A minibinder against a bacterial hemerythrin domain

An arginine stands near the end of a helix in a hemerythrin domain-containing protein from Acidobacteriota, its positive charge next to a stretch of small and aliphatic side chains. This surface is the target of a 67-residue helical minibinder. All structures and binding effects described here are computed, and none comes from a laboratory test.

Target sequence: MPRRHDSLIPLSHQHQHALALAVIIRRRFGVENGEDAWLEEMLAKAQNAYRAELAGHFEVEESVLFPEMERNLGKLDLVAELLVVHQKLHVIIKGLETNPALSGLDELSALLEAHVHKEERRLFAEFEARMPADEALKIGREIDARLKKVCPGI

Starting binder sequence: MSKEEKIKIFSEVLKSNSGDSKEAVEDIVDIAKLAPDDEEELIKVLTEVLKGNSKLLKKVIEAIKNS

Predicted structure:
Amino acid sequence: MPRRHDSLIPLSHQHQHALALAVIIRRRFGVENGEDAWLEEMLAKAQNAYRAELAGHFEVEESVLFPEMERNLGKLDLVAELLVVHQKLHVIIKGLETNPALSGLDELSALLEAHVHKEERRLFAEFEARMPADEALKIGREIDARLKKVCPGI
Amino acid sequence: MSKEEKIKIFSEVLKSNSGDSKEAVEDIVDIAKLAPDDEEELIKVLTEVLKGNSKLLKKVIEAIKNS
């Protein structure tokens, strides 16, 4: 398999966890024990993932990766798109805490899955194709350091 | 993800009757590719998940190597 640029590996590992959660929700893994119990379990998983990784993941992308890519490459319409999706994900997850619903979980799952694929297939590909090597390494060190500060599960 | 978590998730994705086996393989490949540090470990996980279905196992391994 092609190797992800070392500077992006920590973010891709978090994407693996997020994508697995999205697929579990979409495929209804574990729902046989009852829909209400399943909903409660998936909400707990989503809240834990958000607290442990996703909130910090979005913060590091917004404060380090996105600004540094645009400083080096110029304005990227893709970054504007991704920022909108981050806000939608915050709203959906917070809304599920107060109004749990299967439709909200499905919205979360679909949006999260599409978002992970967009970052991996488009944003990270752009980084790997266009970022100067020395800048990519500097950004990777900053990403790693910031993730350790803002993601309790790291 | 731990090896055991991957086995559990991939087994359930393959047992799902919500789609065909092609979609299940694509989901597994997409998840696996995001932590590709040990291809040998991934093949061991997939071999355990797909024991008894060597045709599908070969298809999945080829999809991972060609991605």

In the starting model, the binder's second helix lays I31 and L34 over the target surface around Q16 and L19. Binder D27 forms salt bridges with target R26 and R27, and binder D30 with target R121. Each new design is made from, and compared with, the best so far, called the working design. Edits always refer to the binder.

E23M/I64V ranks lower than the start. Methionine, like the glutamate before it, only grazes target R27, and it now brushes R26 too. The shorter V64, in the fourth helix, still rests against target M1. The contacts hardly change, so they neither explain the loss nor assign it to either edit.

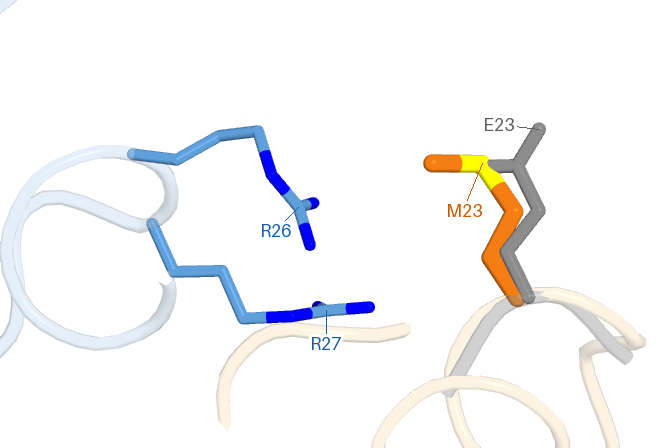
E23M near target R26 and R27, with the old side chain in gray, the new one in orange and target residues in blue. Each close-up shows one of several predicted models, with close polar atoms joined by dashes; the text follows the consensus of the predictions, so the two can differ.

L34E is predicted to be harmless, though no better, and is not kept. Leucine lies against target H15, Q16, L19 and E120. Glutamate keeps L19, leaves H15 and Q16, and reaches H117 and R121, forming a salt bridge with the arginine while sitting close to the like charge of E120. The new attraction may simply offset that repulsion and the lost hydrophobic cover.

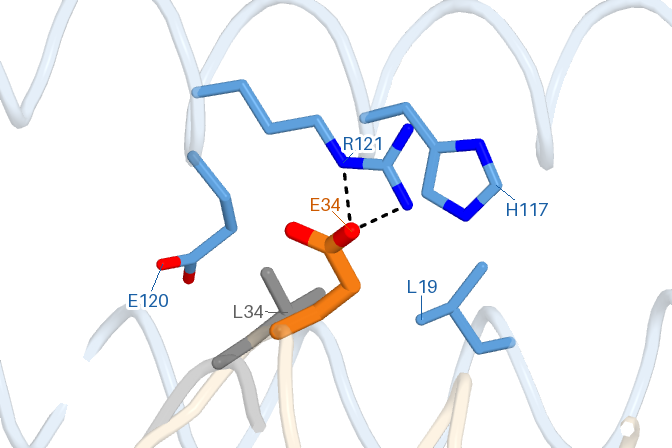
L34E with target L19, H117, E120 and R121, the old binder laid onto the new pose.

With D27L/A32S, the modelled interface deteriorates sharply, and the binder can no longer be placed with confidence. The original aspartate rests on target V23 and pairs with R26 and R27, whereas A32 only skims target Q16. Leucine cannot form salt bridges, which makes it the likelier cause, but this design does not separate the edits.

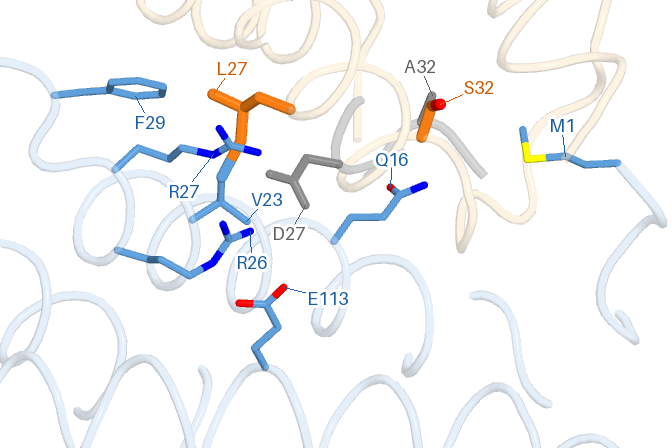
D27L/A32S with target residues including Q16, V23, R26 and R27.

D27F alone brings a large predicted loss, again with no dependable binding position. An aromatic ring can stack against arginine, but it is bulky and supplies no countercharge. The target's adjacent arginines appear to need the small carboxylate, even with the like charge of target E113 nearby.

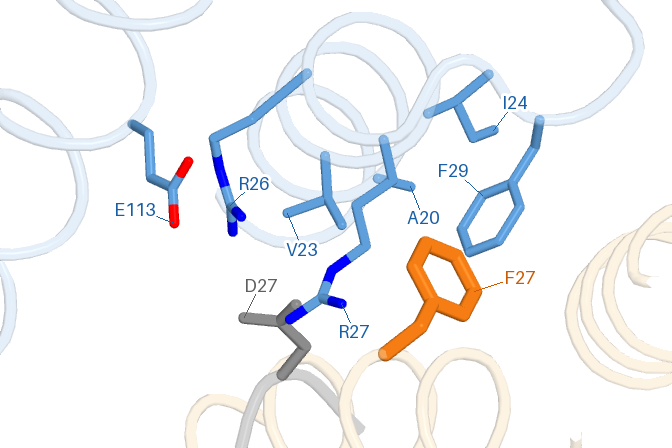
D27F with target residues including V23, R26, R27 and E113.

The calculation disfavors D30E. Glutamate retains both the contact with target H117 and the salt bridge to R121. Elsewhere, binder M1 loses its backbone hydrogen bond to target Q16, V13 leaves target R27, and K8 comes near the like charge of target K45. The extra methylene may nudge the binder into a poorer fit, although some of these shifts also accompany the harmless L34E.

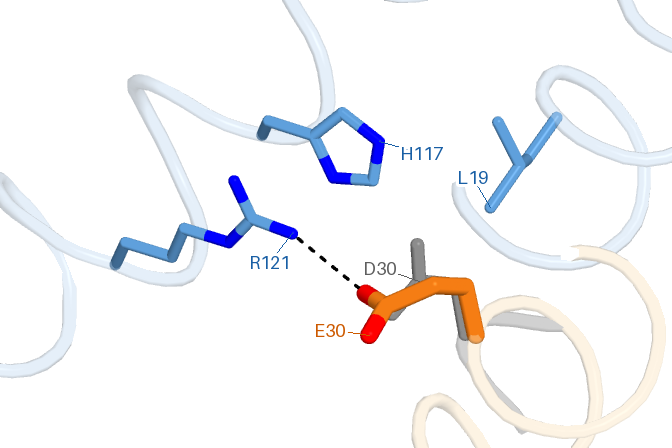
D30E with target L19, H117 and R121.

E23Q ranks higher and becomes the working design. Where glutamate, in the second helix, scarcely reaches target R27, glutamine lies against it and forms a hydrogen bond. An amide oxygen is a good acceptor for arginine, and removing a charge one turn from binder D27 may ease repulsion within the helix. Binder M1 also moves its backbone hydrogen bond from target Q16 to H13, while E12 and V13 leave target F29 and R27, respectively.

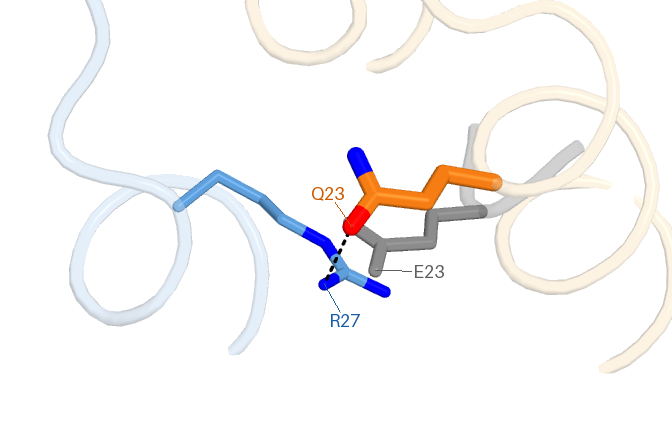
E23Q with target R27, the old binder laid onto the new pose.

P36M is predicted to be severely harmful. The proline sits in the loop after the second helix and touches target M1; with methionine there, no reliable complex emerges. That contact seems too modest to account for so large an effect. Proline's ring restricts the backbone, and it may hold the loop in a shape that suits the target.

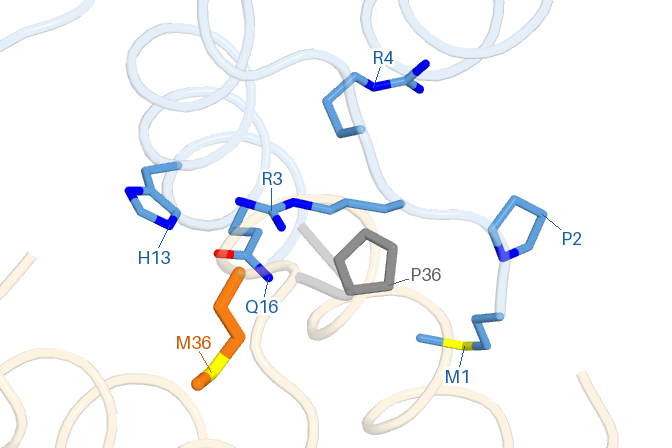
P36M near target M1, R3, R4 and H13, the variant laid onto the earlier design's pose.

Q23M gives a predicted loss. Methionine still lies against target R27 but loses the hydrogen bond, and binder M1 comes away from target H13. Since the side chains are similar in length, the comparison suggests that glutamine's polar tip matters beyond the space it fills.

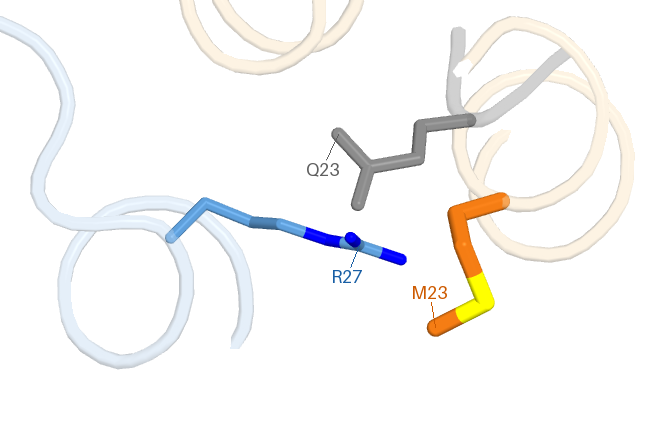
Q23M beside target R27.

V13P ranks far lower and leaves the binder's placement uncertain. In the working design this valine, in the first helix, makes a hydrophobic contact with target A20. Proline lacks the backbone NH that a helix needs, so it probably distorts this one. The rigidity that may help a loop is a liability in the middle of a helix.

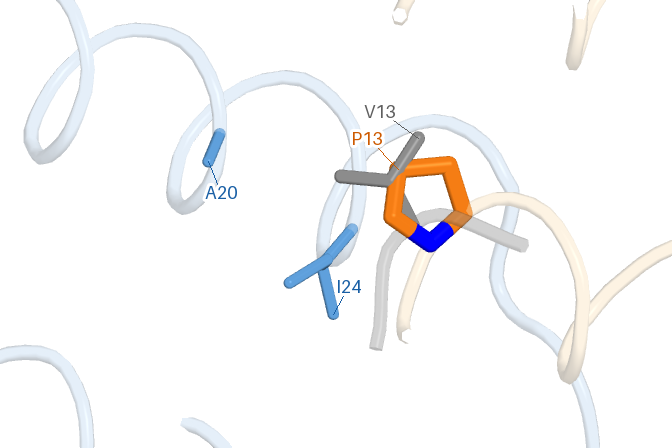
V13P with target A20 and I24, the variant laid onto the earlier design's pose.

D27W is strongly disfavored by the calculation. The aspartate's contact with target V23 and salt bridge to R27 give way to a model with no trustworthy arrangement. Leucine, phenylalanine and tryptophan all add bulk and remove charge here, so their results cannot tell which change costs more.

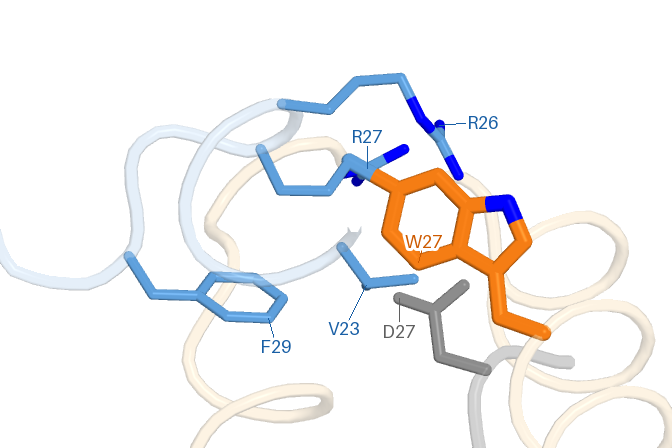
D27W with target V23, R26, R27 and F29.

K6E is predicted to be helpful and is carried forward. Neither lysine nor glutamate holds a steady target contact in this comparison, so the gain has no direct explanation at the interface. An acidic residue near the start of the first helix may stabilize it, or may suit the target's basic side chains from a distance.

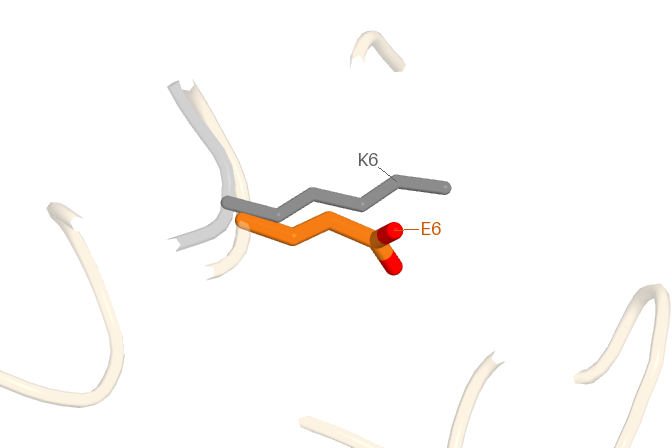
K6E, with no target residue close enough to be drawn.

For I31V/P36T, the predicted loss is large, and the binder finds no well-defined position. Isoleucine covers target Q16, L19 and A20, and its backbone hydrogen-bonds to Q16. Valine offers less hydrophobic surface, while threonine removes the loop proline that touches target M1. Either edit could be responsible.

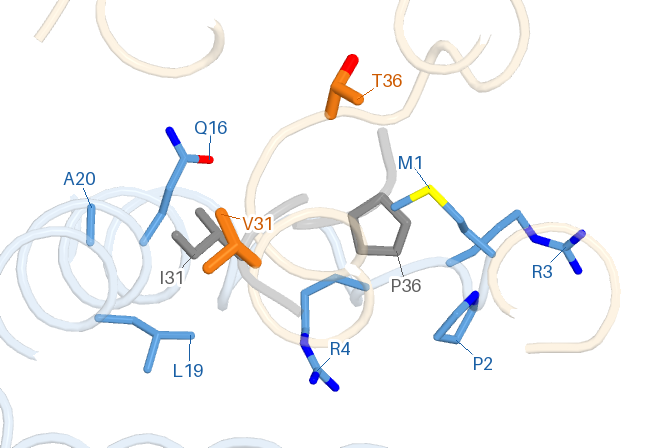
I31V/P36T with target residues including M1, Q16, L19 and A20.

With M1Q/L34I, the modelled interface improves, and both edits enter the working design. Glutamine keeps the binder's N-terminal backbone hydrogen bond to target H13 but gives up H17. Isoleucine meets the same target residues as leucine: H15, Q16, L19 and E120. The clearer change is at binder P36, which leaves target M1 and settles against R4, I9 and S12. The branched isoleucine may reseat the adjoining loop, but neither edit can be credited alone.

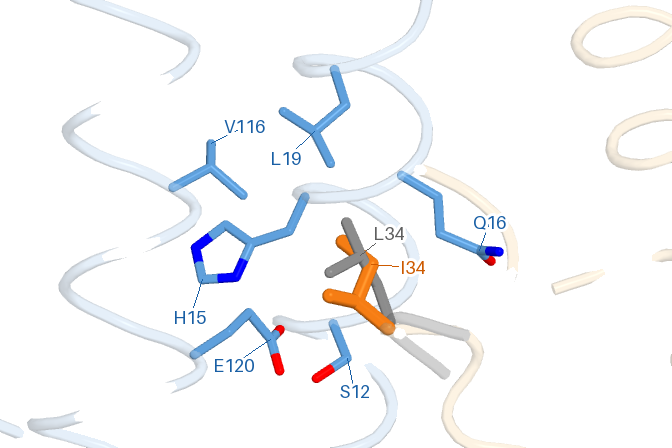
L34I with target S12, H15, Q16, L19, V116 and E120.

S16A leaves the ranking about level and is not adopted. Serine, in the first helix, is by now only loosely near target I24, R27 and F29, and alanine fits more closely against I24 and R27. Meanwhile, binder P36 slips from target R4, I9 and S12 back to M1. A local benefit may be cancelled by the altered seating of the loop.

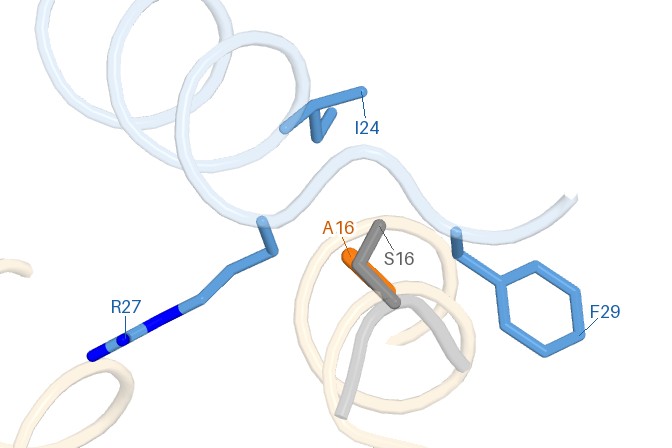
S16A with target I24, R27 and F29.

Q1L/I34D ranks lower. Leucine preserves the contacts with target H13, as a bond made by the backbone allows. Aspartate gains a salt bridge to target R121 and hydrogen bonds to H117 and, through its backbone, S12, but it abandons H15, Q16 and L19. Binder I31 also loses its packing against Q16, and K33 approaches the like charge of R121. The edits are not separated, but the short aspartate may uncover hydrophobic surface that the longer glutamate of L34E still partly shields.

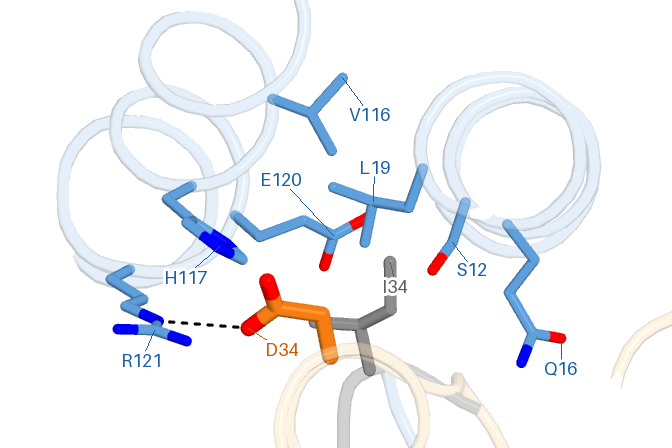
I34D with target residues including S12, L19, H117, E120 and R121.

P36T on its own is predicted to be very harmful. In the working design, proline nestles among target R4, I9, S12 and H13 and forms a backbone-to-backbone hydrogen bond with R4. Threonine loses all of this and touches target M1 instead. Together with P36M, this points to a need for proline's shape. It also means that P36T may suffice to explain the I31V/P36T result, leaving the effect of valine unknown.

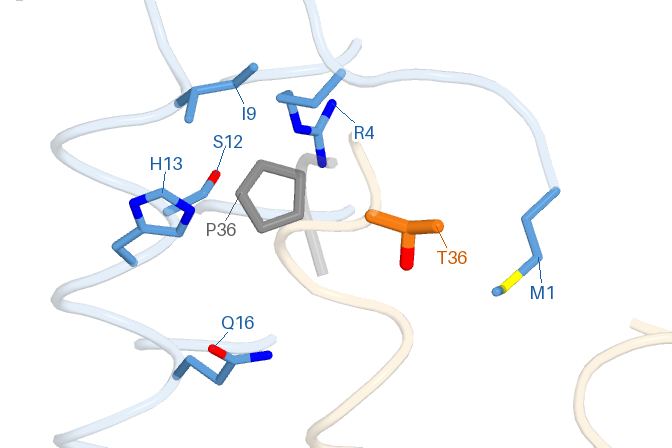
P36T with target M1, R4, I9, S12, H13 and Q16.

The best design overall carries M1Q/K6E/E23Q/L34I. It ranks far higher than the start, and its interface is predicted with confidence. In this model, binder E6 does reach the target, hydrogen-bonding to Q16, while binder N17 hydrogen-bonds to target R27 and binder E12 pairs with target K45.

Final binder sequence: QSKEEEIKIFSEVLKSNSGDSKQAVEDIVDIAKIAPDDEEELIKVLTEVLKGNSKLLKKVIEAIKNS

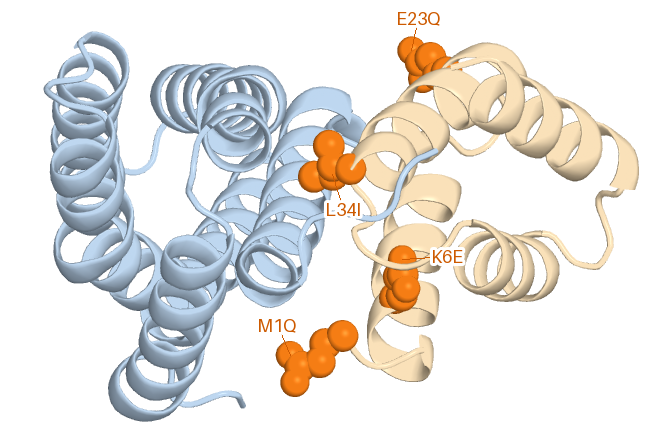
The whole final complex, with the target in pale blue, the binder in pale orange and side chains that differ from the start as orange spheres.

The predictions favor a binder that covers the target's Q16, L19 and A20 with aliphatic side chains and meets the arginines on either side with well-sized polar ones. On the binder, that means aspartate at 27 for target R26 and R27, glutamine at 23 to hydrogen-bond with R27, and aspartate at 30 for target H117 and R121. I31 and I34 supply the hydrophobic center, although leucine and glutamate rank alike at 34. Proline at 36 seats the loop against the target's N-terminal region. Glutamate is preferred to lysine at 6, and glutamine at 1 is supported only in combination with I34.

The calculations argue against bulky hydrophobic residues at 27, methionine at 23, a longer acid at 30, proline at 13 in the first helix, and replacing the loop proline. They also give no reason to trade the hydrophobic cover at 34 for a salt bridge, since neither design that does so brings a predicted gain.